The starting design is a nanobody with no dependable predicted placement on its target, a 4Fe-4S ferredoxin-type domain-containing protein from an unclassified Lactobacillus. Every structure and binding change here comes from a computer model, not an experiment.

Target: MKLLLDSKRCIACGLCLREHPELFDLDDRGIAHFKKNLTSDSSVEIDSKKAKDLRSTITNCPGKAFRIDR

Starting nanobody: EVQLVESGGGLVQAGGSLRLSCAASGFTSPPPSMTWYRQAPGKEREWVAAIRLDGTPFYADSVKGRFTISRDNSKNTVYLQMNSLKPEDTAVYYCNVFVRLGKGVFEEYWGQGTQVTVSS

A model of the two together, with the target as the first chain:
Amino acid sequence: MKLLLDSKRCIACGLCLREHPELFDLDDRGIAHFKKNLTSDSSVEIDSKKAKDLRSTITNCPGKAFRIDR
Amino acid sequence: EVQLVESGGGLVQAGGSLRLSCAASGFTSPPPSMTWYRQAPGKEREWVAAIRLDGTPFYADSVKGRFTISRDNSKNTVYLQMNSLKPEDTAVYYCNVFVRLGKGVFEEYWGQGTQVTVSS
């Protein structure tokens, strides 16, 4: 399954980076993106264990910037 | 030195209104977003609202339709208009900014908070 990040919805709060530094980085404006070593675009493949680990981060994102696609 | 200073809190009856302000100083450019959190006694800090540099607002479900966030970029100040206040809105309200200072260097700034008390 894919985790998608819509950067247009990101509020630059840093929450996702603090909780999951293995997946996320921020640009100069504090906007979240996936680490480059994981993907070159706005999605990353995750398994069901990782999706469970991310549930609170996705739910608590103030901009609702995350989505999981199959 | 970066400072965030909240003001406008107070005691108000249920159904009333308050307007909070957060003045940001010491930033070399406007923060990409400015955020309100709140913390009631004995509870975890919760997110309330945020506003981007372009003026796009975001709200927690518990405050949608009652609270309005705005910002004045010429003063680096964010405002929170709180209408139809309920006793459960009683909390210390904090202003927050999270910024990138350089390559891999990020900083989070918090104000000291302003008390909002809503009597039943």

Numbering runs sequentially along each chain, without an antibody scheme. Mutations are always in the binder.

## Glutamate at 52

Q: Arg52, in CDR2, has no assignable contacts. Is R52E predicted to bind better, worse or the same?

A: Worse. The placement stays uncertain, so no contact explains the cost of reversing this charge.

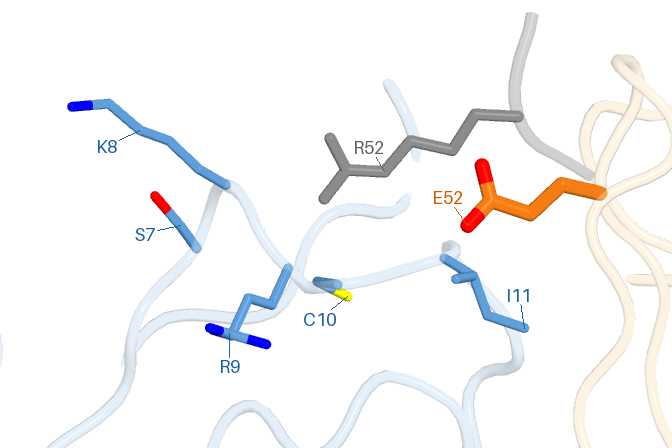
R52E near target Arg9, Cys10 and Ile11, with the old side chain gray, the new one orange and target residues blue. These views use one predicted model apiece and draw its polar contacts as dashes; the text follows the consensus of the predictions, so the two can differ.

## Lysine, leucine and glutamine

Q: Do R52K and F58L in CDR2, with R100Q in CDR3, all at sites without known partners, reduce the predicted hold?

A: Yes. The pose is still unsettled, and no single mutation can be blamed.

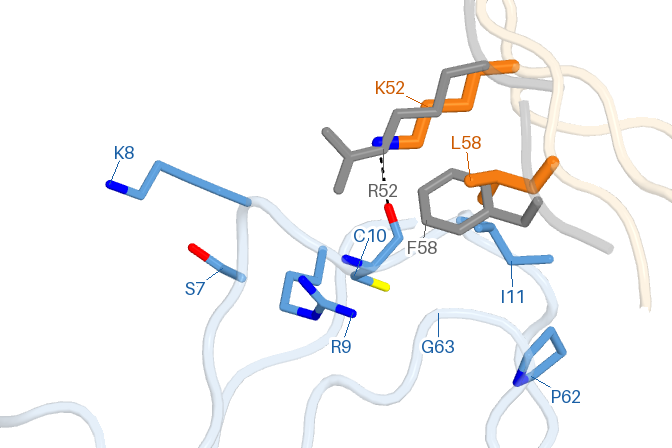
R52K and F58L with target Ile11, Pro62 and Gly63.

## Leucine at 52

Q: Does R52L, replacing the still unplaced arginine with a hydrophobic residue, improve the binder?

A: It appears not; predicted binding hardly changes. Losing the charge seems less costly than reversing it, though no reliable pose shows why.

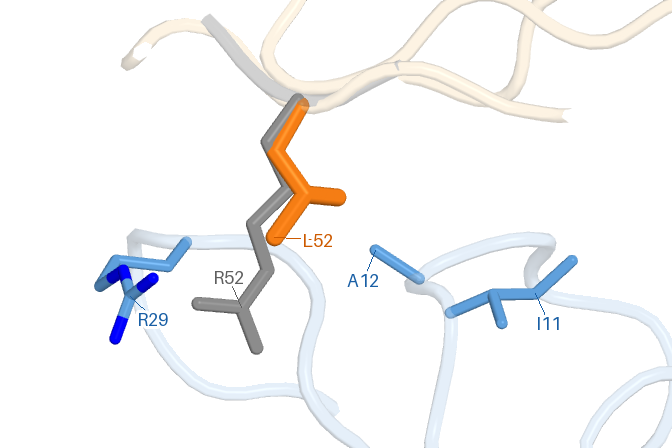
R52L near target Ile11, Ala12 and Arg29, with the old binder laid onto the new pose.

## Two CDR3 phenylalanines

Q: Neither Phe98 nor Phe106 has established contacts. With F98I and F106E, is predicted binding tighter, looser or the same?

A: Looser. Both rings go at once, and the uncertain structure cannot tell us which matters.

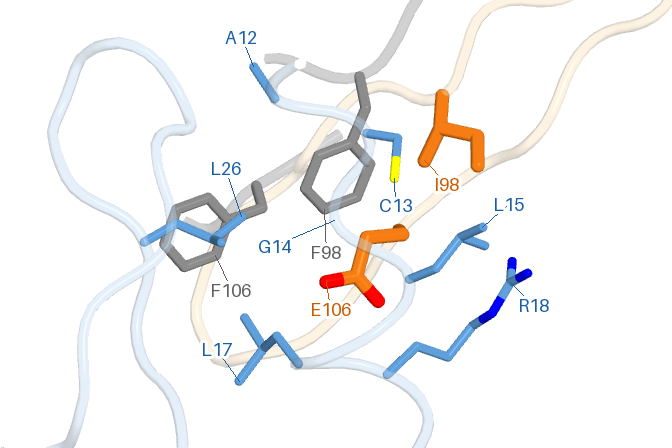
F98I and F106E with target Cys13, Arg18 and Leu26.

## Leucine and aspartate

Q: F98L and E108D trim CDR3 residues whose partners are unknown. Where does this variant rank?

A: About level in predicted binding, and still without a trustworthy pose. The starting sequence remains the working design.

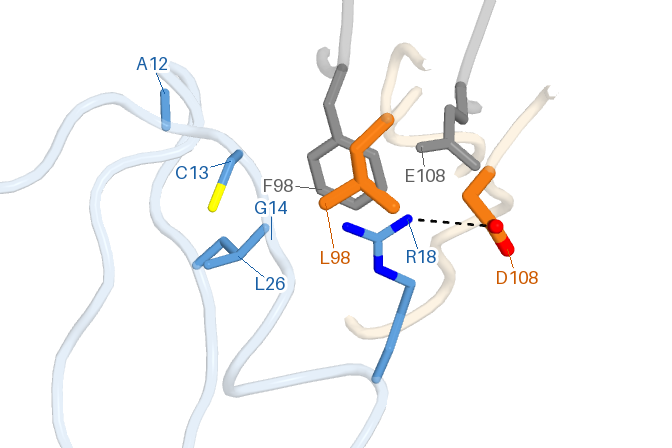
F98L and E108D with target Cys13, Gly14 and Arg18.

## Asparagine at 98

Q: Does F98N, exchanging that unplaced ring for a small amide, weaken the predicted hold?

A: No, it becomes firmer, and this variant is the new working design. A credible pose emerges: Asn98 rests against target Cys13 and hydrogen-bonds to the Ala12 backbone and to Arg18. An amide probably suits these polar groups better than a hydrophobic side chain does.

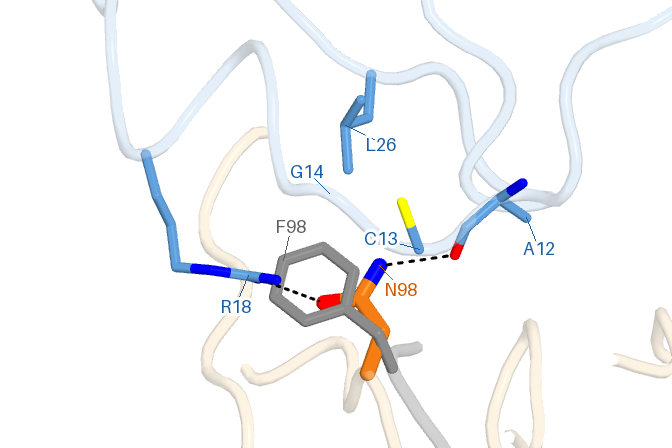
F98N with target Ala12, Cys13 and Arg18.

## Lysine at 52

Q: Binder Arg52 now hydrogen-bonds to the target's Cys10 backbone and lies against its Ile11 and Ile31. Is R52K an improvement?

A: It appears not; predicted binding falls sharply and the pose becomes uncertain. Lysine keeps the charge, so this particular arrangement may depend on arginine's reach and broad hydrogen-bonding tip.

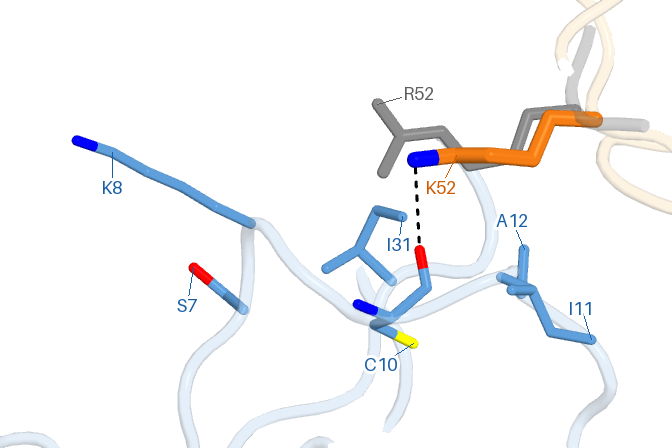
R52K with target Cys10, Ile11 and Ile31.

## Changes in every CDR

Q: Binder Pro32, in CDR1, touches target Arg29 and Gly30; Arg52 meets Cys10, Ile11 and Ile31; Phe106 covers Leu26 and Gly30. What is the verdict on P32G, R52T and F106L?

A: Much looser in the prediction, with no settled placement. Each contact residue shrinks and glycine adds flexibility, so several losses may combine.

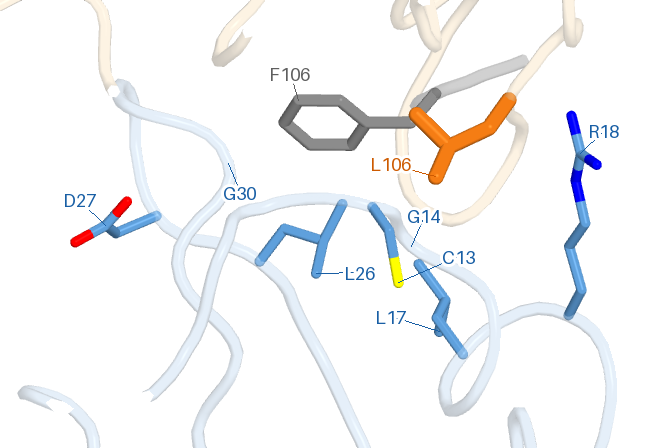
F106L with target Leu26, Asp27 and Gly30.

## Histidine at 108

Q: Binder Glu108 leans on target Arg18 and forms a salt bridge with it. Is E108H better, worse or the same?

A: Worse, the model predicts. His108 hydrogen-bonds to the target's Cys13 backbone instead, apparently a poor trade for pairing opposite charges.

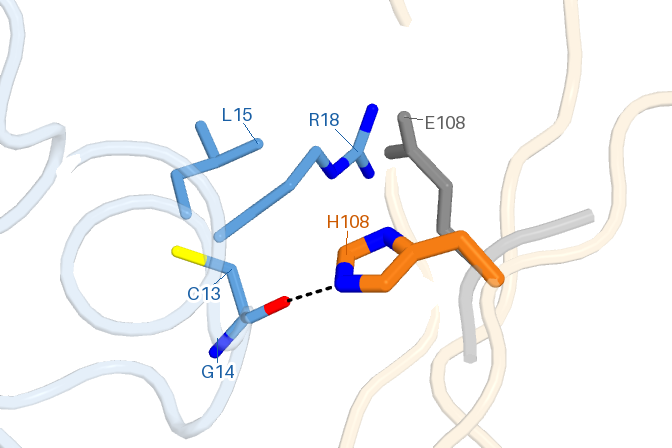
E108H with target Cys13 and Arg18.

## Positions 35, 52 and 106

Q: Binder Thr35, in CDR1, grazes target Ile11, while Arg52 sits by Cys10 and Ile11, and Phe106 by Leu26 and Gly30. Do T35L, R52D and F106L reduce the hold?

A: Yes, the computed hold weakens and the pose is in doubt. Crowding, charge reversal or the missing ring could each contribute.

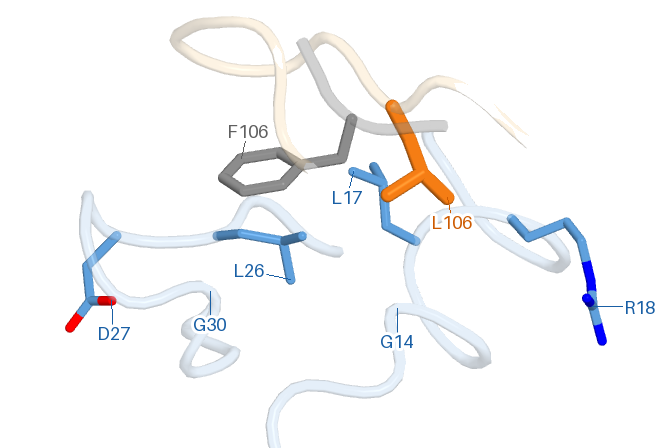
F106L with target Arg18, Leu26 and Gly30.

## Along CDR3

Q: Binder Arg100 and Glu108 form salt bridges with target Asp28 and Arg18, respectively, and Phe106 lies on Leu26 and Gly30. Do R100Q, F106S and E108D help?

A: It appears not; predicted binding is far worse, with no dependable pose. Removing both a positive charge and an aromatic surface plausibly unseats the loop, though the effects cannot be separated.

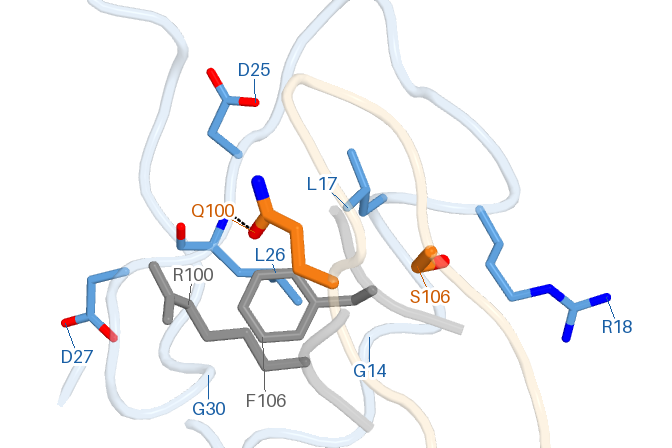
F106S and R100Q with target Leu26, Asp27 and Gly30.

## Lysine, tryptophan and aspartate

Q: Binder Arg52 still meets target Cys10, Ile11 and Ile31, Phe106 meets Leu26 and Gly30, and Glu108 pairs with Arg18. Are R52K, F106W and E108D together tighter, looser or the same?

A: Tighter in the model, and all three enter the working design. Lys52 keeps only the Ile11 contact, Trp106 extends its coverage to Arg29, and Asp108 preserves the salt bridge.

The pose also shifts. Binder Pro32 moves from target Arg29 and Gly30 to Ala12, binder Ser33 loses its hydrogen bond to the Ala12 backbone, and framework Trp47 gains packing and a backbone hydrogen bond with target Asn60. R52K alone fared very poorly, so the rearrangement may be what accommodates it; credit belongs to the combination.

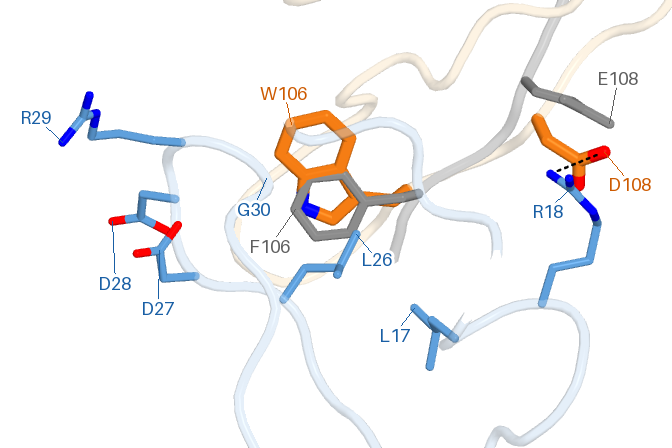
F106W and E108D with target Arg18, Leu26, Arg29 and Gly30.

## Glutamine and tyrosine

Q: Binder Met34, in CDR1, makes no consistent target contact, and Phe58 touches target Ile11. How does a variant with M34Q and F58Y compare?

A: It is predicted to be better, and both mutations are kept. Tyr58 reaches target Pro62 and Gly63 as well as Ile11, while Gln34 has no regular partner. Broader packing is a plausible reason, but an indirect effect of Gln34 remains possible.

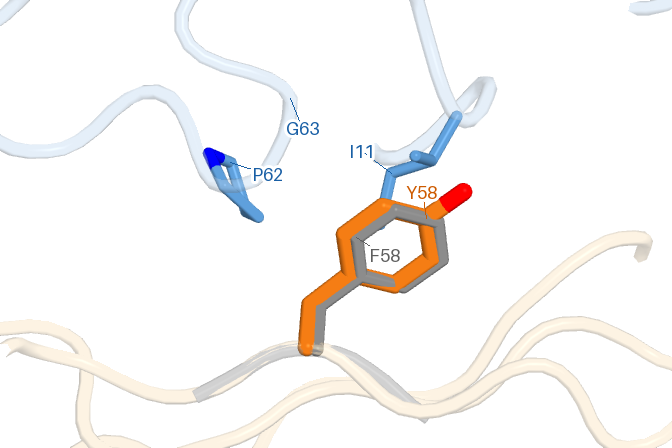
F58Y with target Ile11, Pro62 and Gly63.

## Lysine at 100

Q: Binder Arg100 presses against target Asp28 in a salt bridge. Does R100K loosen the hold?

A: No, the predicted hold is about the same, and arginine stays. Lysine keeps the bridge and trades packing for a hydrogen bond to the Asp28 backbone, suggesting that either positive residue serves.

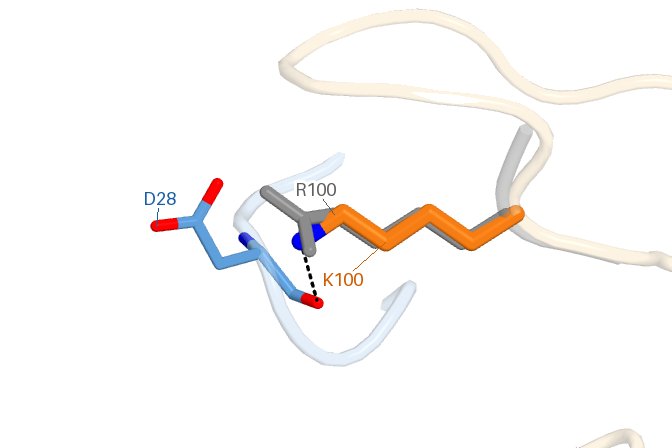
R100K with target Asp28.

## Arginine and serine

Q: Binder Asn98 now nestles against target Cys13 and Gly14, and Asp108 pairs with Arg18. Is the binder improved by N98R and D108S?

A: It appears not; computed binding drops steeply and no clear pose remains. Adding a positive charge near Arg18 while removing its acidic partner may create repulsion.

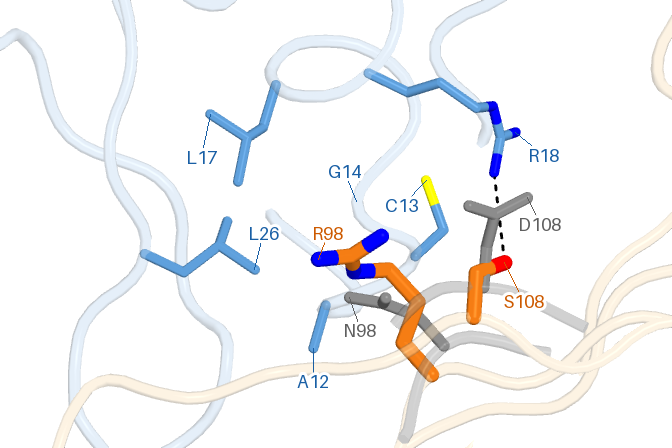
N98R and D108S with target Cys13, Gly14 and Arg18.

## Aromatics at 58 and 98

Q: Binder Tyr58 spans target Ile11, Pro62 and Gly63, and Asn98 touches Cys13 and Gly14. What is the verdict on Y58F with N98W?

A: Far looser, by prediction. Trp98 hydrogen-bonds to the Cys13 backbone and spreads over Cys13, Gly14, Leu17, Arg18 and Leu26, but Phe58 retains only Ile11. Binder Ser33 gains a bond to the target's Ala12 backbone yet loses packing on Ile11, and binder Ala50 leaves Pro62. Gains at one spot may cost the fit elsewhere, though neither mutation is isolated.

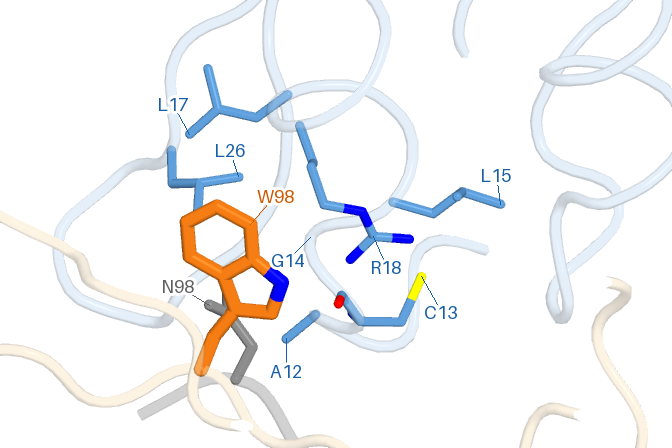
N98W with target Cys13, Leu17, Arg18 and Leu26.

## Valine at 35

Q: Binder Thr35 only brushes target Ile11 and Cys13. Is T35V better, worse or the same?

A: Better in the prediction, and it is carried forward. Val35 lightly touches the same residues and Pro62. Such faint contacts explain little, but a methyl in place of a hydroxyl may suit these nonpolar neighbours.

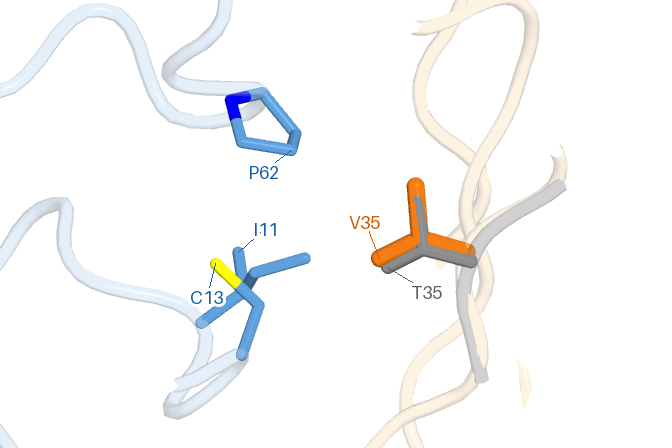
T35V with target Ile11, Cys13 and Pro62.

## What the target favors

The best design overall carries M34Q, T35V, R52K, F58Y, F98N, F106W and E108D. It is predicted to bind far better than the start, with a confidently modelled interface.

Final nanobody: EVQLVESGGGLVQAGGSLRLSCAASGFTSPPPSQVWYRQAPGKEREWVAAIKLDGTPYYADSVKGRFTISRDNSKNTVYLQMNSLKPEDTAVYYCNVNVRLGKGVWEDYWGQGTQVTVSS

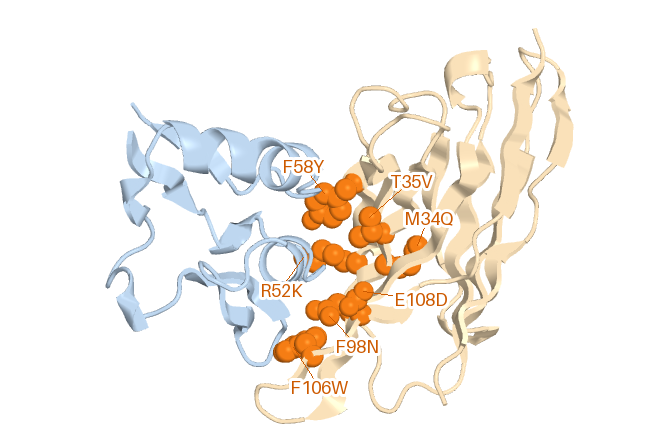
The final complex, with the target pale blue, the binder pale orange and side chains that differ from the start as orange spheres.

In CDR3, the predictions favor a small amide at 98 against target Cys13 and Gly14, a positive residue at 100 for Asp28, a large aromatic at 106 over Leu26, Arg29 and Gly30, and an acid at 108 for Arg18, which binder Asn96 also hydrogen-bonds.

Around target Ile11 and Pro62, they favor close packing by binder Ser33, Ala50, Lys52 and Tyr58, with a small hydrophobic residue at 35 and Pro32 on neighbouring Ala12. The framework contributes too: Trp47 hydrogen-bonds to target Thr59 and Asn60, and Asp61 pairs with target Lys64, although the binder's own Lys64 puts a like charge nearby.

The predictions discourage acids at 52, losing the acid at 108, bulky residues at 98 and losing the ring at 106, though much of that evidence comes from combined mutations. They also caution against assuming that a conservative swap is harmless, or that more contacts at one residue mean a better interface.